The target was dynein axonemal intermediate chain 4 from Gobiidae, possibly a single domain of it.

Target sequence: MCIPQISINYIYLAGTRDGFIHLCSVFRPYFLETYEKHFLPVNSIEWSPFSPDLFLSCSSDWTVQLWRRDNPKPILGFSSSQTAVYGVRWSPKWPTVFAALKAEQLEIWDLKISILDPALVLKAGAVEFTSVQFCSEADTVVVGDTHGEVKVHQLHNLGVGSDGQVNNTQI

Starting binder: QESILAVLIQPIIKEAEELANESSEDAEPYLQEIASLIKKLSSSKSEEEQIEILREIQRIMRKMKKAMKKKAQ

Predicted structure:
């Protein structure tokens, strides 16, 4: 399934069931670039709201990948469980924070804390999660589930990192 | 605008140091390899080289954490 994303430029990203991601132009009949790492369906792709040359992708191959537009190889990959990732969303406030949506859990990653593990994990319990979105109040996420319910969660202590940029300013 | 690489270098070094503080004797080869890669990273001028080094650091950190889990069982 291709998931085209046209933001503010004539270029967009399209993911495939084979795990490819293509950089496309609405004006050209050919791919501008192809990003190869995923080996199962690409389920979601999102440009960074902070950097026009960064994007995240997620896949049934259990991984989230962070990419630069000008590099056919990912910067870093992320996984925490052996389950498909159905959605990925950037924090609108913190450039190193993103949500990864799985059926059994929502993961909040803060790369200033760890590149190995999510900073927070929210278990779905008896339902399966189906959608995620950050609110305009950047520290709040909205999660939808298989029962059609929507739950709101407030997040704390994100985007600061464990050493804290705050330490450089003194308390 | 600061690049994602510049933003992540110090946090990654800090996470590696935290793993080192939790490590045992069996983790020593992984720590030495990570330390070598961090030294290379700090002297690297090319973003492509920096990305390759960061990938390798992450790969080794995963191996080390996995080895520490296996021993703890």
């Amino acid at each position: 399934m291709c998931i085209p994303q046209i933001s503010i430029n004539y270029i967009y990203l399209a993911g495939t069931r084979d795990g490819f991601i293509h950089l496309c132009s609405v004006f050209r009949p050919y791919f501008l670039e192809t990003y190869e790492k995923h080996f199962l369906p690409v389920n979601s792709i999102e440009w960074s709201p902070f950097s026009p040359d960064l994007f995240l992708s997620c896949s049934s191959d259990w991984t989230v990948q962070l990419w630069r537009r000008d590099n056919p190889k990912p910067i870093l990959g992320f996984s925490s469980s052996q389950t498909a990732v159905y959605g990925v969303r950037w924090s609108p406030k913190w450039p190193t924070v993103f949500a990864a949506l799985k059926a059994e859990q929502l993961e909040i990653w803060d790369l200033k804390i760890s590149i190995l593990d999510p900073a927070l994990v929210l278990k779905a319990g008896a339902v399966e999660f189906t959608s995620v979105q950050f609110c305009s109040e950047a520290d709040t996420v909205v999660v939808g589930d298989t029962h059609g319910e929507v739950k709101v969660h407030q997040l704390h202590n994100l985007g600061v990192g464990s050493d804290g940029q705050v330490n450089n300013t003194q308390i | 605008q600061e690049s994602i690489l510049a933003v992540l270098i110090q946090p990654i070094i800090k996470e590696a140091e935290e793993l080192a503080n939790e490590s045992s004797e069996d983790a020593e080869p992984y720590l030495q390899e990570i330390a070598s890669l961090i030294k290379k990273l700090s002297s690297s001028k090319s973003e492509e080289e920096q990305i390759e080094i960061l990938r390798e650091i992450q790969r080794i950190m995963r191996k080390m954490k996995k080895a520490m889990k296996k021993k703890a069982q």

All structures and binding effects here were computed, and none was checked by experiment.

The first design combined L8F, E47D and Q58N. Binder Leu8 had rested on target Leu111 and Glu47 had paired with target Arg68, while Gln58 had packed on target Leu76 and Ile115 and hydrogen-bonded to the backbone of Gly77 and Ile115. Against the starting binder, the predicted outcome was a large loss. The model could not place the binder reliably, so the cause stayed unclear.

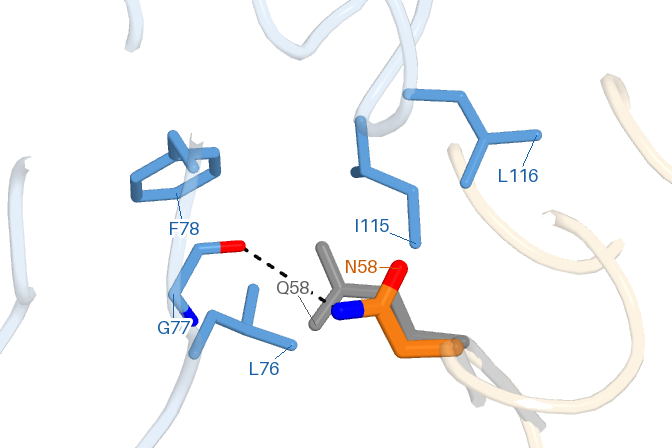
Q58N is shown by target Leu76, Gly77 and Ile115, with the old side chain gray, the new one orange and the target blue. Dashes in these pictures mark polar contacts in a single prediction; only those that persist from model to model count as bonds in the text.

K14Y and L19Y replaced a binder lysine bonded to target Ser162 and a leucine that grazed target Leu116. The computed effect on affinity was strongly detrimental. Tyr19 packed on Leu116, but Tyr14 found no lasting partner. The lost hydrogen bond or the added bulk may have been responsible.

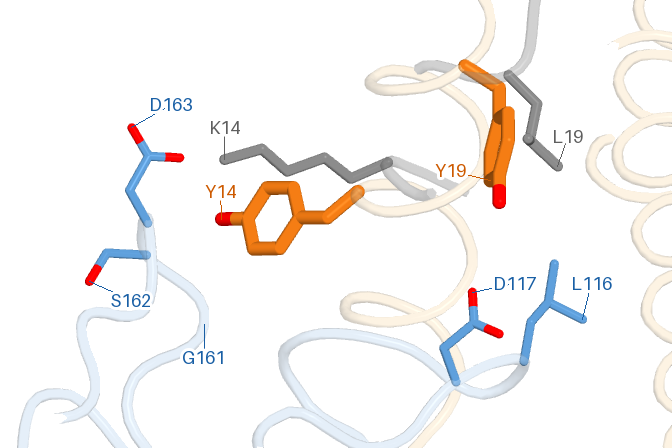
K14Y and L19Y are shown near target Leu116 and Ser162.

V7I altered a binder valine at the fringe of target Thr96 and Lys112, and E47D shortened the acid paired with target Arg68. With both adopted, the target was expected to be held more tightly. Ile7 remained peripheral, while Asp47 kept the salt bridge and also packed against Arg68. The shorter acid perhaps made a snugger pair, though neither replacement was tested alone. This design became the parent sequence.

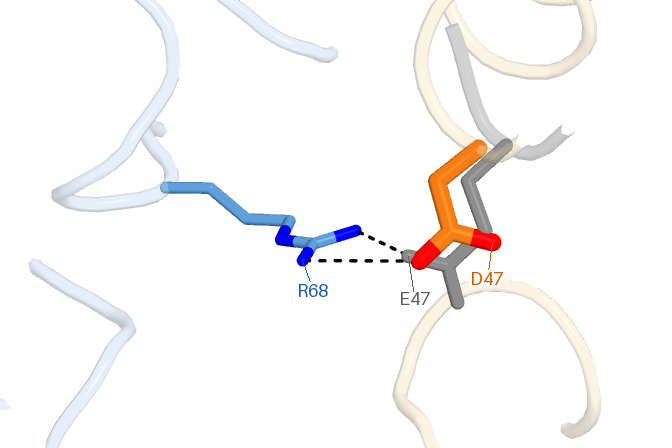
E47D is shown beside target Arg68.

Next came I7V, P11L and L54M. Binder Ile7 had brushed target Thr96 and Lys112, Pro11 had rested on Lys112, and binder Leu54 had skimmed target Leu76. The variant was predicted to bind less well than the parent sequence. Leu11 added packing on target Leu111, but binder Leu8 lost its hold there, suggesting competition for that surface. Val7 drifted out of contact and Met54 stayed marginal.

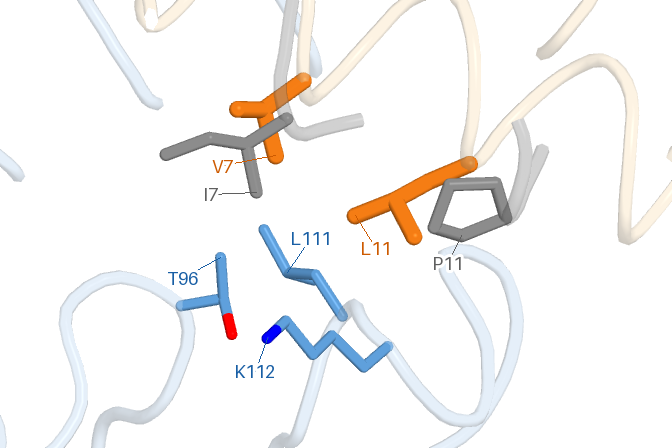
P11L and I7V are shown with target Thr96, Leu111 and Lys112.

E15Y, D47L and Q58H changed three polar contacts. Binder Glu15 had hydrogen-bonded to target Ser114 and the Ile115 backbone, packing on Ser114 and Leu116. Asp47 had paired with target Arg68, and Gln58 had bonded to the target backbone at Gly77 and Ile115. The modeled outcome was a large loss. Tyr15 only grazed Leu116, Leu47 touched Arg68 without a salt bridge, and His58 lost the Gly77 bond. New nonpolar contacts elsewhere apparently could not compensate.

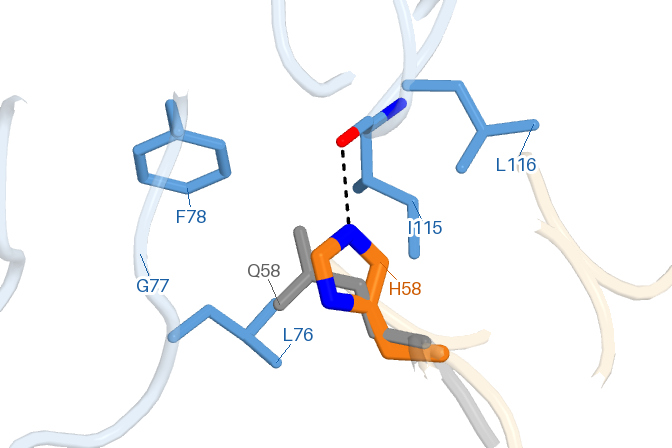
Q58H is shown among target Leu76, Gly77 and Ile115.

E15N changed the same glutamate, while I60A trimmed a binder residue with no stable target contact. The predicted effect on affinity was detrimental. Ala60 remained uninvolved, and Asn15 merely skimmed target Ile113 through Leu116. A shorter, neutral side chain probably could not sustain the hydrogen bonds, although Ile60 might have supported the binder's fold.

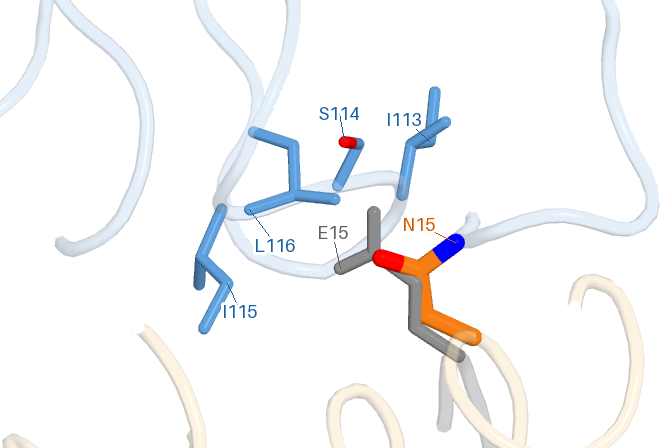
E15N is shown beside target Ile113 through Leu116.

E15D and R62K preserved both charges, at the binder glutamate bonded to target Ser114 and Ile115 and the arginine bonded to the target Gly77 backbone. With these, the target was expected to be held far more weakly. Yet Asp15 and Lys62 kept all their predecessors' contacts, so the contacts did not explain the result.

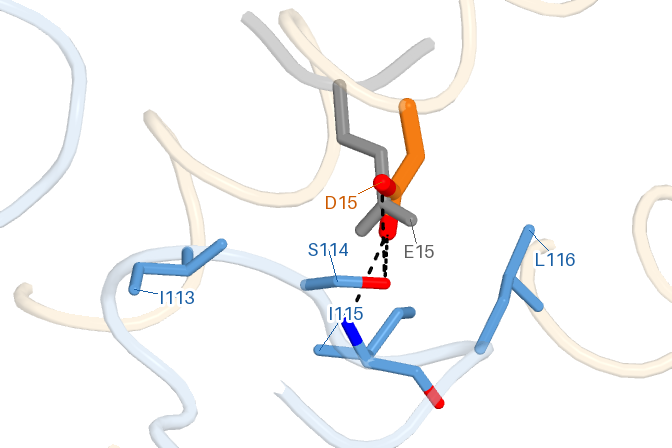
E15D is shown with target Ser114, Ile115 and Leu116.

K14E accompanied another use of E15N. In the parent sequence, Lys14 had touched target Ser162 and paired with Asp163, while Glu15 had held target Ser114 and Ile115. The variant was predicted to be much less able to bind. Glu14 lost contact, possibly repelled by Asp163, and Asn15 traded the glutamate's network for a bond to the target Ile113 backbone.

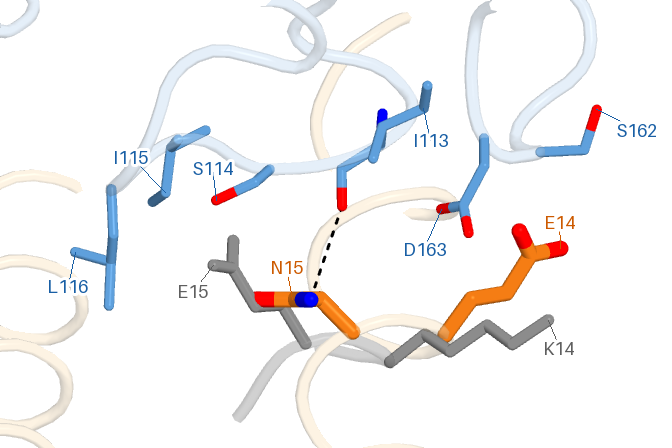
E15N and K14E are shown near target Ile113, Ser114, Ser162 and Asp163.

E15Y returned with R55H, changing the Ser114-binding glutamate and a binder arginine bonded to the target Pro74 backbone. Relative to the parent sequence, the computed outcome was a large loss. His55 kept that bond and added contacts with target Ile75 and Leu76, whereas Tyr15 disengaged. Suspicion again fell on losing Glu15.

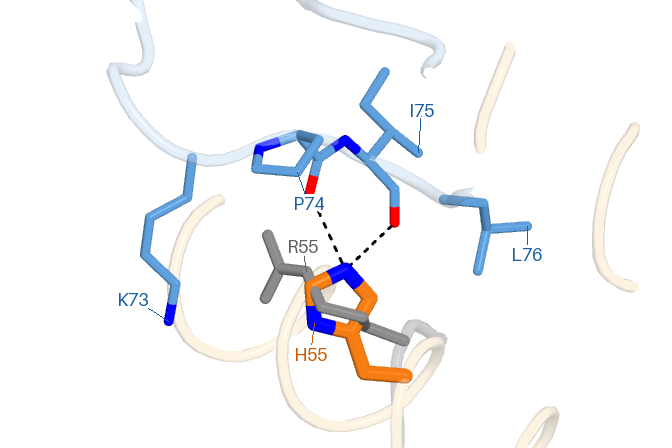
R55H is shown alongside target Pro74, Ile75 and Leu76.

P11T, I12G and E48K followed. Binder Pro11 had packed on target Lys112, Ile12 had packed on target Ile115, and Glu48 had just reached target Asn71. The predicted effect on affinity was beneficial. Thr11 hydrogen-bonded to the target Leu111 backbone and packed on Leu111, Ile113, Ser114 and Ile115. Gly12 kept only slight contact and Lys48 had no steady partner, while binder Ile7 and Leu8 gained packing. Threonine's hydroxyl and the room left by glycine plausibly let this helix settle closer, despite the lost salt bridge between binder Glu52 and target Lys73. All three replacements entered the parent sequence.

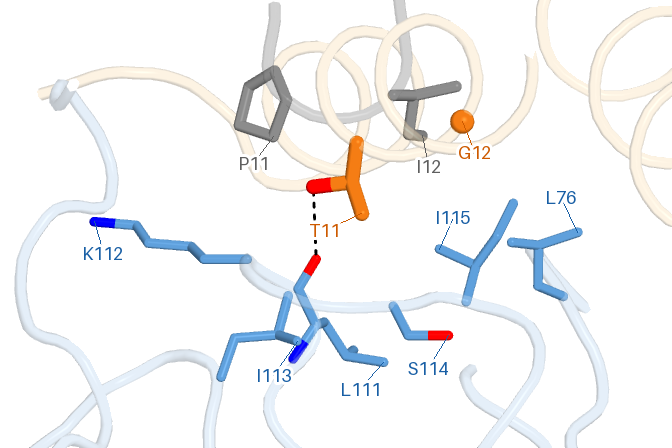
P11T and I12G are shown against target Leu111 through Ile115.

N21R and S42A altered binder positions outside the interface, and R55S removed the arginine now bonded to the backbone of target Pro74 and Ile75. The target was expected to be held about as tightly as before. Arg21 and Ala42 stayed uninvolved and Ser55 only brushed target Ile75 and Leu76, suggesting that those bonds were dispensable.

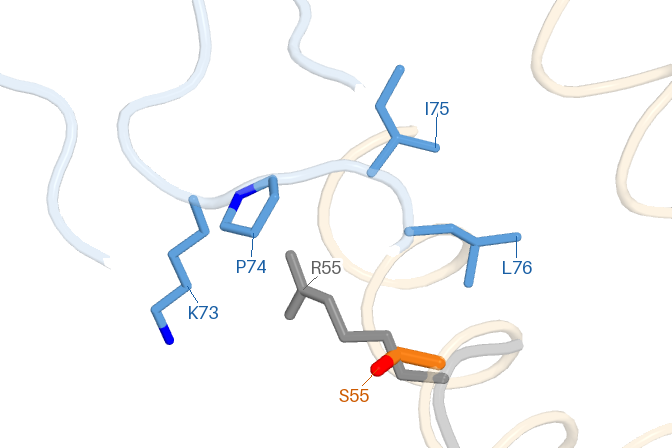
R55S is shown near target Pro74, Ile75 and Leu76.

E15I and R62F put hydrophobic side chains where the binder had bonded to target Ser114, Ile115 and Gly77. This variant was predicted to bind less well. Ile15 packed on Ser114 and Phe62 on target Leu116, but neither could hydrogen-bond, and binder Met61 slipped off Ile115. Packing seemed a poor substitute for Glu15's polar network.

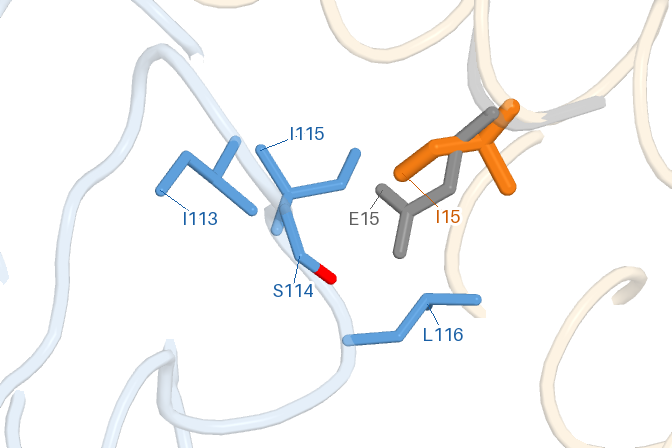
E15I is shown beside target Ser114, Ile115 and Leu116.

L54A, R55L and R62T all lay in the binder's third helix, where Leu54 had packed on target Leu76 and the arginines had bonded to the target backbone at Pro74, Ile75 and Gly77. The modeled outcome was a large loss. Leu55 packed on Ile75 and Leu76, but Ala54 and Thr62 made only glancing contact, and binder Met61 left target Ile115. Reduced cover over Leu76 and Ile115 may have mattered, as may losing both arginines together.

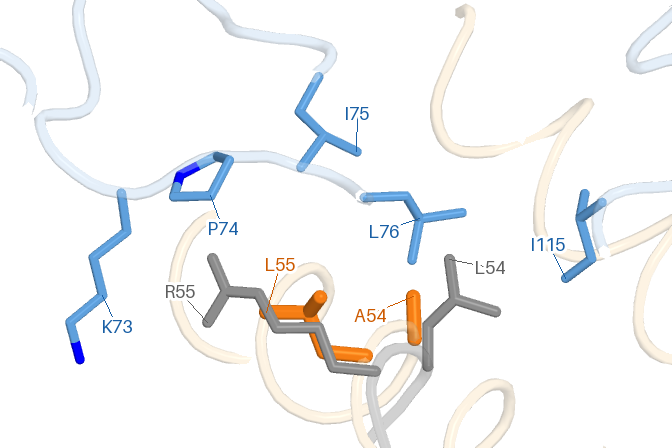
R55L and L54A are shown near target Ile75, Leu76 and Ile115.

I13V changed a binder residue with no lasting target contact, and R62E reversed the charge of the arginine bonded to target Gly77. Essentially no effect on affinity was expected. Val13 stayed uninvolved, and Glu62 gave up the bond and only grazed target Leu116. Arg62 thus looked expendable, pointing toward its companion replacements in the earlier losses.

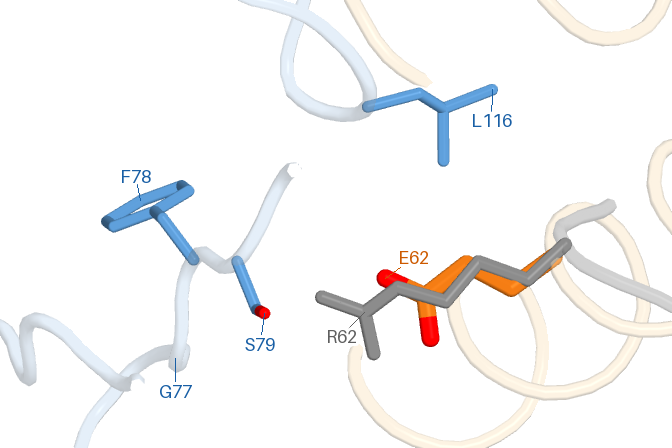
R62E is shown near target Gly77 and Leu116.

K14R and E17Q replaced the binder lysine, by now bonded to the target Lys112 backbone, and a glutamate outside the interface. The target was predicted to be held about equally tightly. Gln17 found no partner, while Arg14 bonded to the backbone of both Lys112 and Ile113, an addition that apparently counted for little.

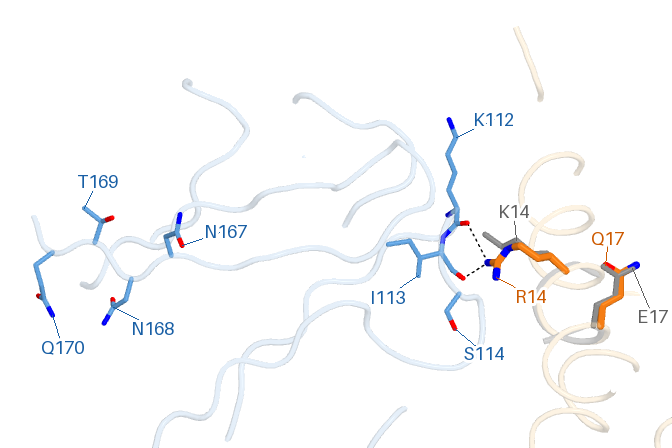
K14R and E17Q are shown near target Lys112 and Ile113.

K14I and E17R changed the same Lys112-bonded lysine and unengaged glutamate. The computed binding was about equal to that of the parent sequence. Neither new residue held a target contact. In this background, binder position 14 seemed not to need a hydrogen bond or a charge.

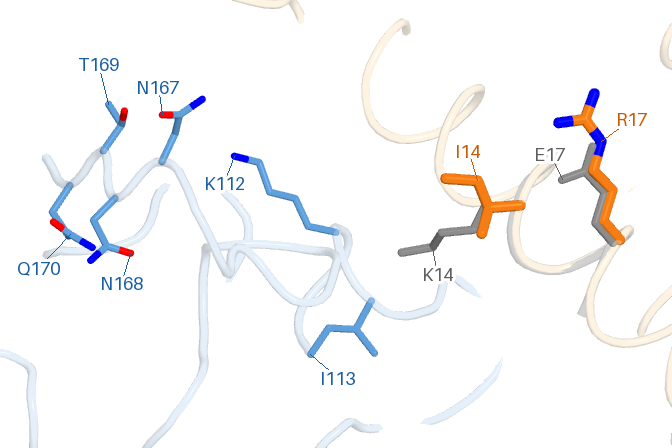
K14I and E17R are shown near target Lys112 and Ile113.

E17A was paired with R55S, changing that glutamate and the arginine bonded to target Pro74 and Ile75. The predicted outcome was a wash. Ala17 stayed clear of the target and Ser55 only skimmed target Leu76, again suggesting that the arginine's bonds were optional.

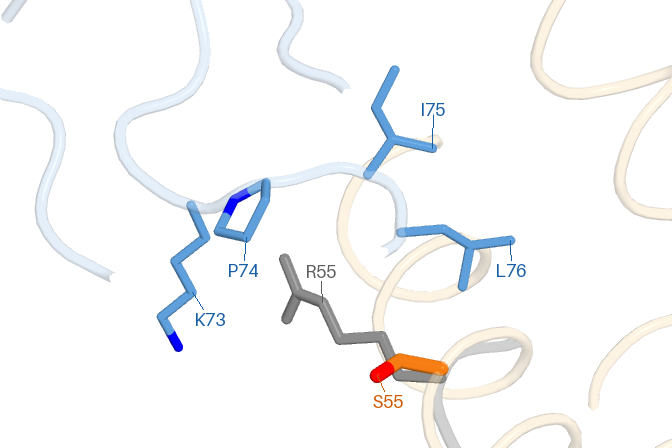
R55S is shown with target Pro74, Ile75 and Leu76.

The best design carried V7I, P11T, I12G, E47D and E48K. It had a confidently modeled interface and was predicted to bind far better than the starting binder.

Final binder: QESILAILIQTGIKEAEELANESSEDAEPYLQEIASLIKKLSSSKSDKEQIEILREIQRIMRKMKKAMKKKAQ

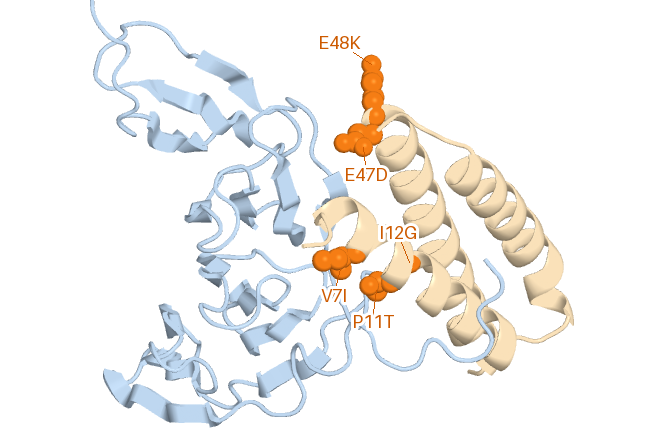
The final complex is shown with the target pale blue, the binder pale orange and the changed side chains as orange spheres.

The predictions favored a binder that gripped the target's Leu111 to Leu116 loop and the strand around Leu76. On the binder's first helix, that meant a small hydroxyl-bearing residue at 11 beside glycine at 12, aliphatic side chains at 4, 7 and 8, and glutamate at 15. On its third helix, they favored aspartate at 47 for target Arg68, glutamine at 58 for the target backbone, and hydrophobic residues at 51, 54 and 61. Binder Lys65 paired with target Asp117 but was never varied.

The changes to avoid were replacements of binder Glu15, even by aspartate, and of Gln58 or Leu54. Each appeared only in designs with predicted losses, though always alongside other changes. Binder positions 14, 17, 55 and 62 tolerated some quite different side chains in the final background, and extra contacts alone did not reliably improve predicted binding.